# Mutations in a helical minibinder against a bacterial cyclophilin-like protein

The chosen site on the target, a bacterial cyclophilin TM1367-like domain-containing protein, posed a problem of mixed chemistry. Its strands carried aromatic rings alongside acidic side chains, and its loops exposed both aliphatic surface and polar backbone. A binder had to cover the nonpolar parts without leaving the polar groups short of partners.

Target sequence: MRIKISFPGKGVMIRGALNDTRTAQKIWEALPQRTKGERWGDEFYFPLPISAEPENQKSAVEKGDIGYWIPGKALCLFFGPTPISKEGKIIPASPVNVVGRMEGDFDSLKILEDGDEVIVEKDEEN

Starting minibinder, 86 residues: QSRLERLRERLEELLEEIFERGYVDEEEAEEIREFLAQYETEEAIEAAIEMFERDIREAEENGIKKFNALKFLKQMSAILNLLENQ

The two are predicted to dock like this:
């Protein structure tokens, strides 16, 4: 399930792929989404109109991971350390459902700021 | 009434206050309540109380009209994560 994530206010776009989890399928079926997100270190996160149960939860993630954070009903894009990260591990605020991976140049996301608009949509070739 | 029960009452009072003052809406307040229900230690509940008290004080001093509920949950989650994993 291939996706395109765009940040029109910054002129940045990155592609990714959702995995085969139930959470990922729910996200896919809710696309497209347009909203605003927030920065938390090298994480950008934004709400989605879905809910999910714990699934494939990780207390530490890898650079490029896409997570779903149940408490905030939010999609999380991890492109580096969060404020509580340590010892080379990227630590989310609480465990997240890992739902996919971003592809390409994750460092392009470091220009994102609080309140930046984000659009997530199915990649046109599905 | 135990100290834990008094702390939980205080936490609920603060949550009701941020809702009544309009800092969060009803859905946001319920999400925060559900999140906090998973924490059962006095230390975790005290940390949550201190965050609420700080954020209310800062809102009053700086004219903040709405909390960013998503950012609030993120920050609270992070602090509670650090307390649980030390």

All structures and binding outcomes described here were predicted by computation, and none came from an assay.

In the starting model, the binder engaged mainly through helix 4. Its Lys74 lay against target Trp40, Tyr45, Trp69 and Ala93 and formed a salt bridge with target Glu43. Further along, binder Ala78 met target Trp40 and Ile84, and binder Asn81 hydrogen-bonded to the target backbone at Pro92 and Ala93. Each mutant was made from and compared with the baseline, the best design so far, initially the starting sequence.

## F35I/L70I/N81L

F35I/L70I/N81L ranked far lower than the baseline. In binder helix 2, Ile35 lost the contact that phenylalanine had made with target Pro71. In helix 4, Ile70 kept target Tyr45 and exchanged Gly72 for Pro47, Trp69 and Ala74. Binder Leu81 only grazed the target, and its hydrocarbon side chain could not replace the asparagine's hydrogen bonds, a plausible part of the cost.

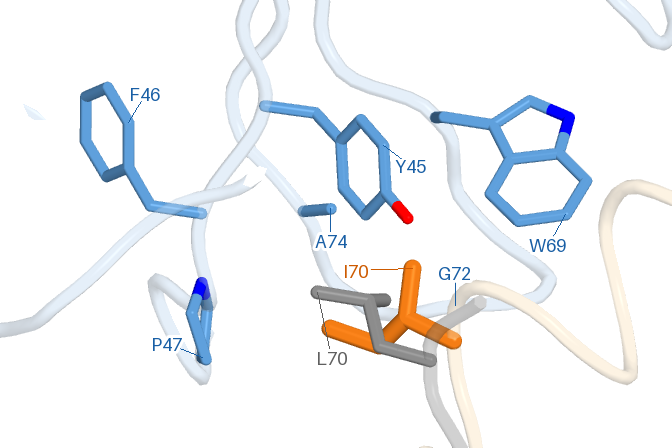
Binder mutation L70I, with the old side chain in gray, the new one in orange and target residues, including Tyr45, Pro47 and Trp69, in blue. These views use one predicted model apiece and draw its polar contacts as dashes; some don't hold up in repeat predictions, and the text doesn't count them.

## K74V/A78L/L82I

K74V/A78L/L82I was predicted to be strongly deleterious, and no reliable bound arrangement emerged. Valine at binder position 74 lacked the reach and charge that had paired lysine with target Glu43. The other mutations reshaped two helix 4 side chains that had rested on target Ile84.

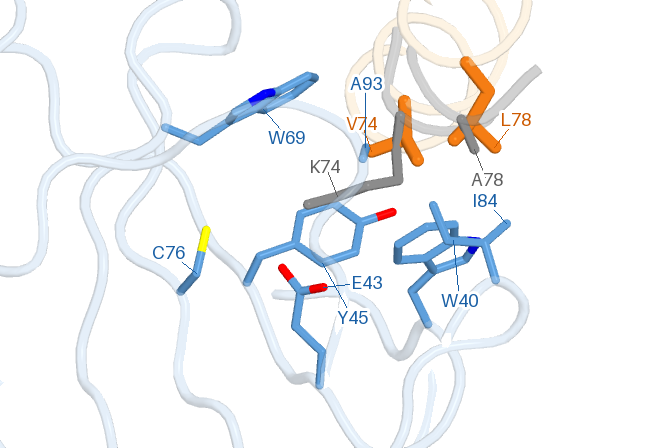
Binder mutations K74V and A78L with target Trp40, Glu43, Tyr45 and Ile84.

## S77M/A78Y

The S77M/A78Y mutant ranked far lower and could not be placed with confidence. Two small helix 4 residues had sat against the target, Ser77 on its Ala93 and Ala78 on its Trp40 and Ile84. Enlarging both may have prevented the helix from approaching closely.

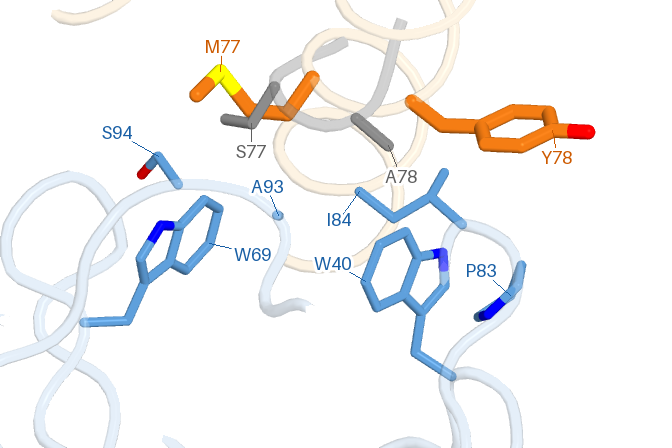
Binder mutations S77M and A78Y with target Trp40, Ile84 and Ala93.

## N68K/L70F/A78F

A large deleterious effect was predicted for N68K/L70F/A78F. The mutant replaced the binder loop asparagine that had hydrogen-bonded to target Glu38 and put two aromatic rings on the contact face of helix 4. Lysine might in principle have paired with that glutamate, but the pose was too uncertain to tell.

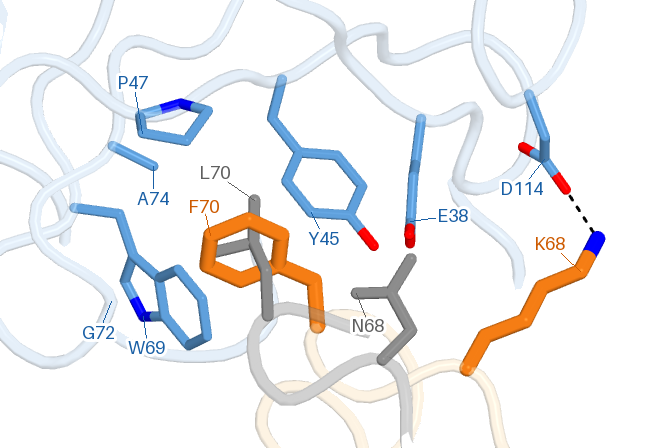
Binder mutations L70F and N68K with target Glu38, Tyr45 and Trp69.

## K71R/L73Q/A78F

K71R/L73Q/A78F ranked far below the baseline, with no dependable model of the complex. Arginine preserved the charge with which binder Lys71 had engaged target Asp114, whereas glutamine put a polar group where binder Leu73 had covered target Trp69. Crowding by binder Phe78 was another possible cause.

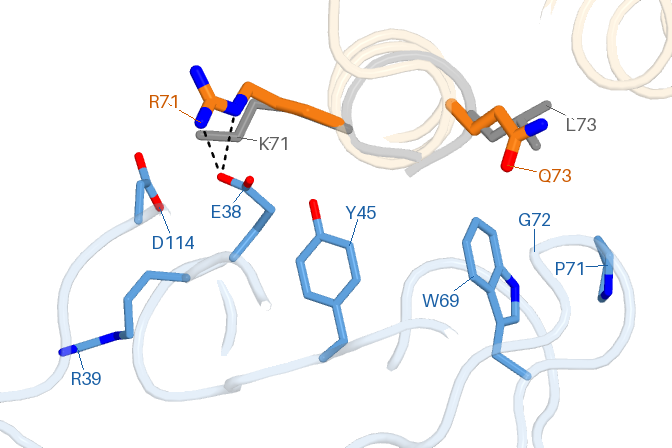
Binder mutations K71R and L73Q with target Glu38, Trp69 and Asp114.

## F35A/L73Y/A78L

The prediction for F35A/L73Y/A78L was strongly deleterious, and its binding geometry was unresolved. The binder lost the ring that had lain on target Pro71, while its side chains facing target Trp69 and Trp40 grew. A gap in one place and crowding in another could have unseated it.

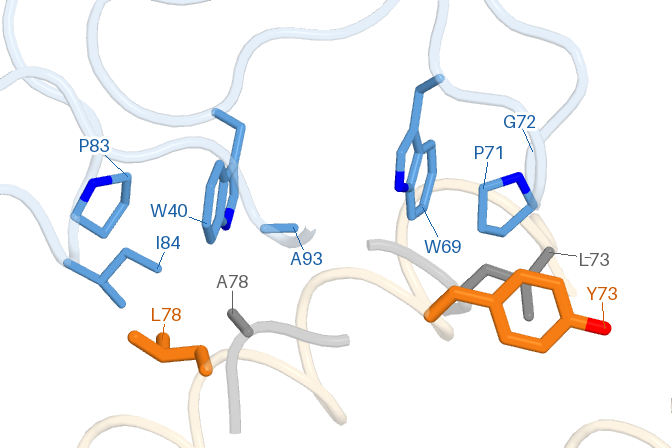
Binder mutations A78L and L73Y with target Trp40, Trp69 and Ile84.

## A78L/N81E

A78L/N81E ranked far lower. Binder Leu78 retained target Trp40 and Ile84 and added Ala93, but binder Glu81 rested on target Ser94 without the former backbone hydrogen bonds. Unlike an amide, a carboxylate cannot donate such bonds. Binder Ser77 and Leu82 also lost their contacts, suggesting that this end of helix 4 had been displaced.

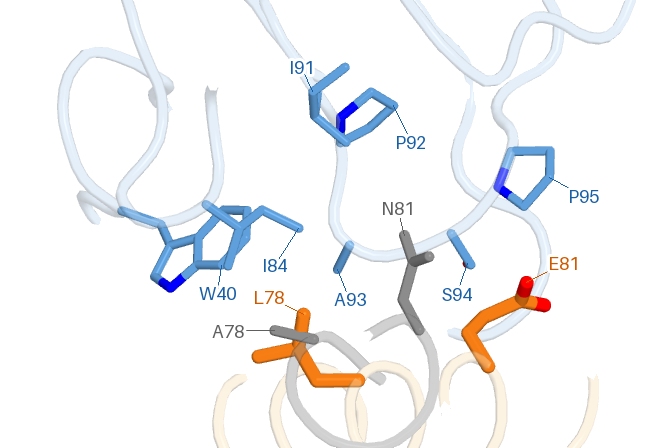
Binder mutations N81E and A78L with target Trp40, Ile84, Ala93 and Ser94.

## L70I/A78E/N81H

L70I/A78E/N81H was predicted to be highly deleterious and gave no trustworthy pose. Binder Glu78 introduced a charge where a methyl group had met target Trp40 and Ile84, probably a costly place to shed water. The mutant also altered the binder side chains facing target Tyr45 and the target backbone at Pro92 and Ala93.

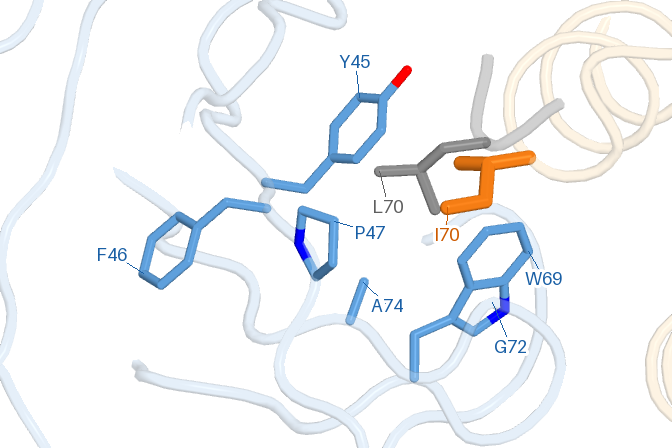
Binder mutation L70I with target Tyr45, Trp69 and Gly72.

## N68M/L70Y/N81S

With N68M/L70Y/N81S, the design ranked far lower, and its placement was uncertain. Both hydrogen-bonding asparagines of the binder were replaced. Methionine was a poor polar partner for target Glu38, and serine may have been too short to reach the target backbone. Binder Tyr70 also added bulk beside target Tyr45.

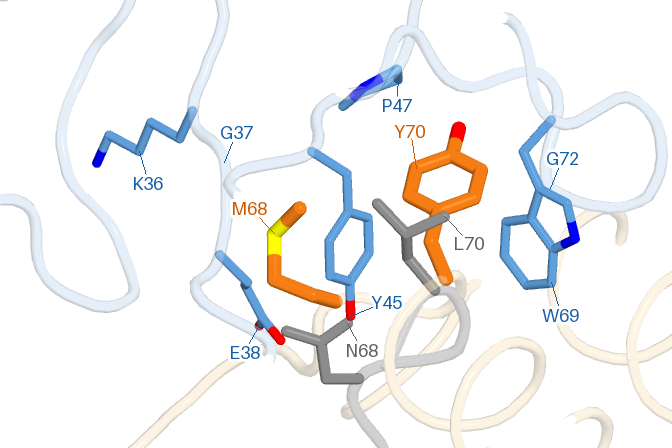
Binder mutations L70Y and N68M with target Glu38, Tyr45 and Trp69.

## K74E/L82M

K74E/L82M was strongly deleterious in the prediction, which yielded no credible complex. Reversing the charge at binder position 74 would have turned the salt bridge with target Glu43 into a repulsion. This seemed a likelier cause than the milder change to methionine opposite target Ile84, although the two were not separated.

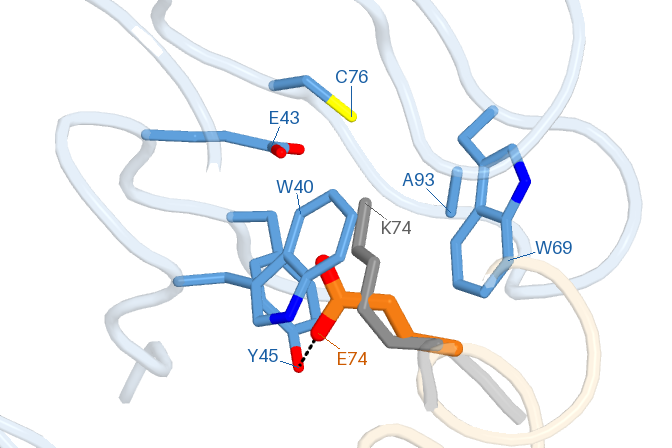
Binder mutation K74E with target Trp40, Glu43, Tyr45 and Trp69.

## E31R/L73N/K74R

The E31R/L73N/K74R mutant ranked lower. Binder Arg74 preserved the aromatic contacts and the salt bridge with target Glu43, and binder Arg31 found no lasting partner. Binder Asn73 only brushed target Trp69, while binder Leu70 and Ala78 lost target Gly72 and Ile84, respectively. The thinner packing may have outweighed a new contact between binder Gln38 and target Pro71.

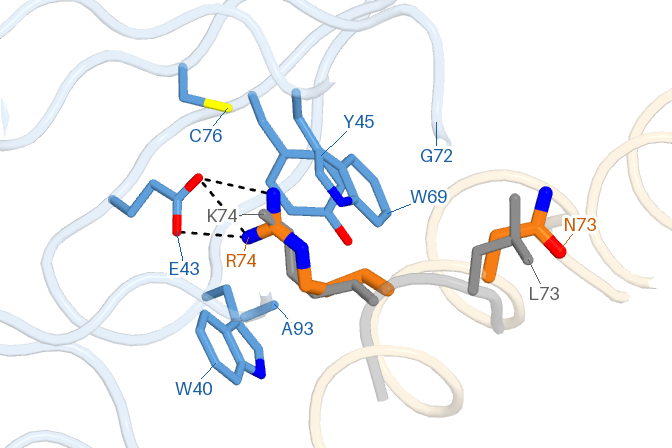
Binder mutations K74R and L73N with target Trp40, Glu43 and Trp69.

## Y39L/L80I

Y39L/L80I was predicted to be beneficial and became the baseline. Neither binder position, 39 in a loop or 80 in helix 4, made persistent contact with the target before or after mutation. The interface contacts therefore did not explain the gain, although an effect on the binder's own packing was possible.

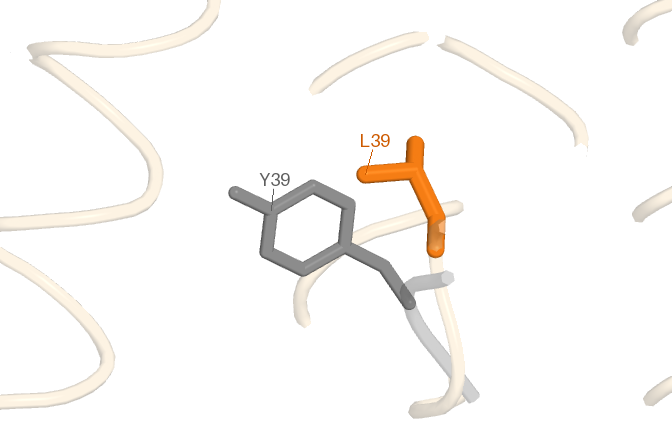
Binder mutation Y39L, with no target residue near enough to be drawn.

## N68P/L73P/K74E

N68P/L73P/K74E ranked far lower than the new baseline, and no bound pose could be assigned reliably. Proline at binder position 68 removed the side chain that had bonded to target Glu38, and at position 73 it probably distorted helix 4. Binder Glu74 again set a negative charge opposite target Glu43.

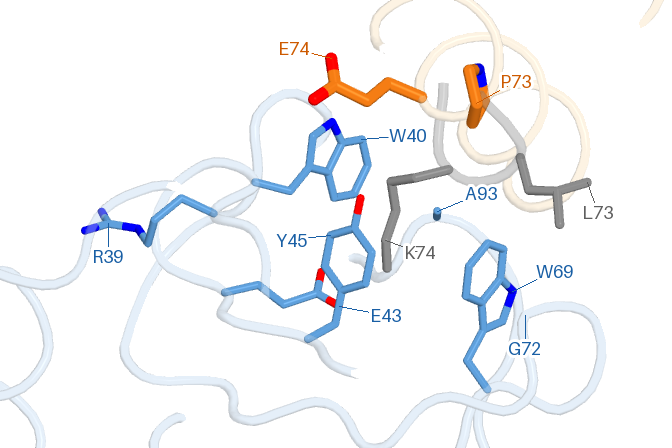
Binder mutations K74E and L73P with target Glu43, Tyr45 and Trp69.

## K74H/M76A/N81Q

A deleterious effect was predicted for K74H/M76A/N81Q. Binder His74 kept the lysine's packing partners and hydrogen-bonded to target Glu43, while binder Leu70 gained target Phe46, Pro47 and Trp69. Binder Gln81 retained the backbone hydrogen bonds, but both it and Ala78 lost target Ile84, and binder Phe35 left target Pro71. Position 76 had no stable target contact, so shortening it may instead have weakened the binder's fold.

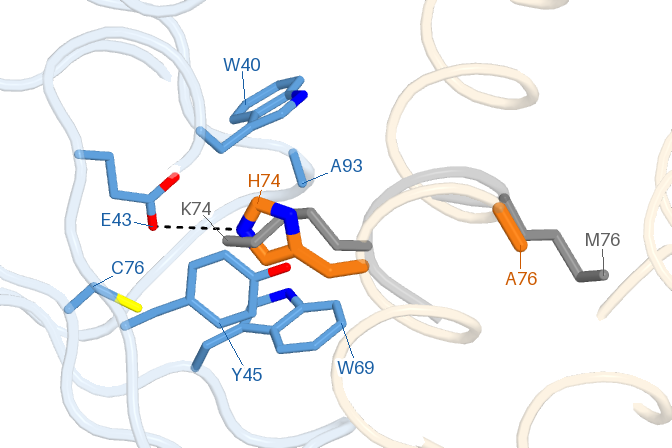
Binder mutations K74H and M76A with target Trp40, Glu43, Tyr45 and Trp69.

## F35M/L82V

F35M/L82V ranked below the baseline. Binder Met35 still met target Pro71, and binder Val82 still met target Ile84, while target Trp69 gained binder Leu70 and lost binder Leu73. These similar contacts offered little explanation, though a flat ring and a longer branched chain may have covered their partners better.

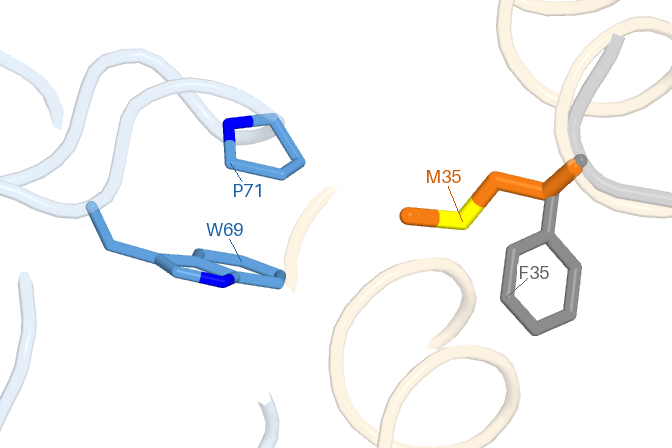
Binder mutation F35M with target Trp69 and Pro71, the old binder overlaid on the new pose.

## A78Y/L82M

A78Y/L82M was predicted to be strongly deleterious. Binder Tyr78 touched target Ile84 but no longer Trp40, and binder Met82 had no consistent contact. Although unchanged, binder Asn81 lost both its packing and its backbone hydrogen bonds, as would be expected if the large ring had levered helix 4 away from the target.

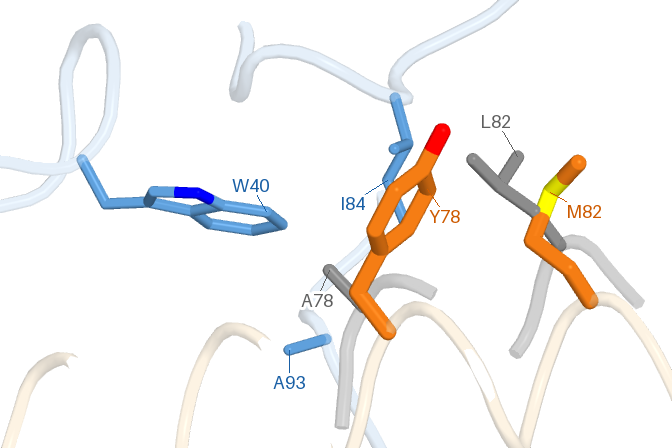
Binder mutations A78Y and L82M with target Trp40, Ile84 and Ala93.

## E31L/A47G/K74H

E31L/A47G/K74H ranked higher and was carried forward as the baseline. In binder helix 2, Leu31 settled against target Lys73, which glutamate had only skimmed, perhaps by using the lysine's hydrocarbon stem. Gly47 in binder helix 3 made no regular target contact.

Binder His74 replaced the salt bridge to target Glu43 with a hydrogen bond and stayed among target Trp40, Tyr45 and Trp69, a reasonable setting for a polar ring. Binder Leu70 gained target Phe46 and Trp69, and binder Ala78 traded target Ile84 for Ala93. Because K74H had also appeared in a lower-ranking mutant, the gain could not be assigned to histidine alone.

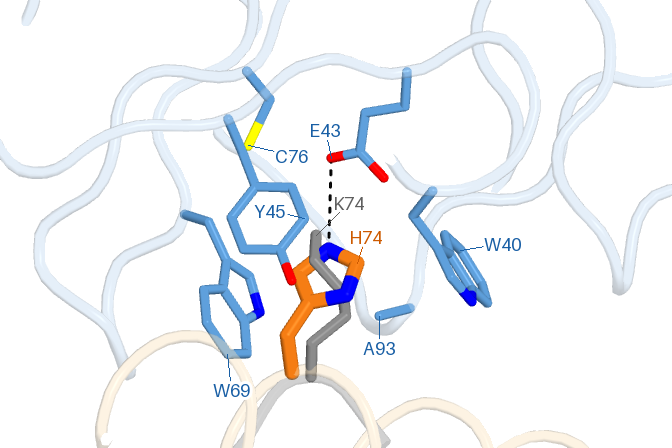
Binder mutation K74H with target Trp40, Glu43, Tyr45 and Trp69.

## L31A/N81W/N85L

The L31A/N81W/N85L mutant ranked lower. In binder helix 2, Ala31 lost target Lys73 and Phe35 lost target Pro71. Binder Trp81 spread over target Ala93, Ser94 and Pro95 but gave up the asparagine's hydrogen bonds, and binder loop position 85 merely shifted a glancing contact from target Lys86 to Ile91. Binder Ser77 gained target Trp69 and a hydrogen bond to the backbone of target Ala93, apparently too little to compensate.

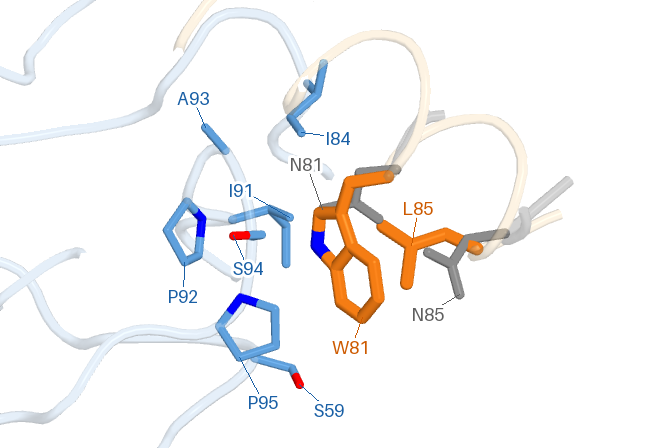
Binder mutations N81W and N85L with target Ile91, Ala93, Ser94 and Pro95.

## R8K/D55A

R8K/D55A was predicted to be approximately neutral, and the baseline was retained. These positions, in binder helices 1 and 3, had no sustained contact with the target in either form, consistent with the lack of effect.

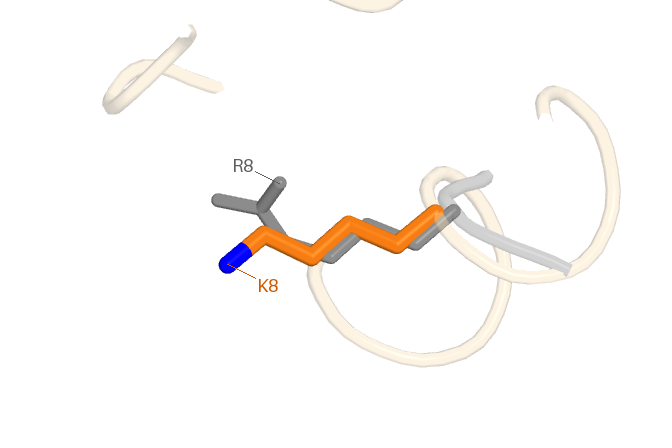
Binder mutation R8K, with no target residue within drawing range.

## The final design and the preferences of the site

The best design combined Y39L/L80I with E31L/A47G/K74H. It ranked far higher than the starting binder, and its interface was predicted with confidence.

Final sequence: QSRLERLRERLEELLEEIFERGYVDEEEAELIREFLAQLETEEAIEGAIEMFERDIREAEENGIKKFNALKFLHQMSAIINLLENQ

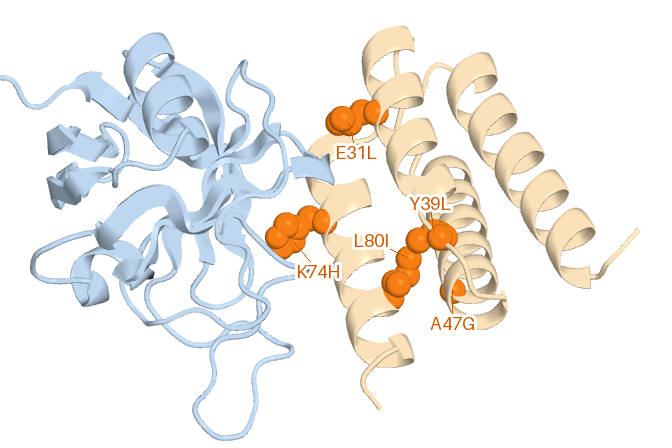
The whole final complex, with the target in pale blue, the binder in pale orange and side chains that differ from the start as orange spheres.

Every mutant carried several mutations, so preferences at single positions remained inferences. The predictions favored an interface carried by binder helix 4, with a residue at position 74 able both to lie among the target's aromatic rings and to donate a hydrogen bond to its Glu43. Histidine, lysine and arginine all made such contacts, and the best design had histidine. Around it, binder Leu70, Leu73 and Leu82 supplied nonpolar cover, small Ser77 and Ala78 appeared to allow a close approach, and the Asn81 amide engaged the target backbone. Binder Asn68 and Lys71 complemented target Glu38 and Asp114, while hydrophobic Leu31 and Phe35 on helix 2 covered target Lys73 and Pro71. Binder Leu39 and Ile80 were favored as a pair without steady contact of their own.

The predictions disfavored every mutant that enlarged binder Ala78 or replaced Asn81, Phe35, Leu70, Leu73 or Leu82. They also argued against glutamate or valine at binder position 74 and against proline within the contact helix.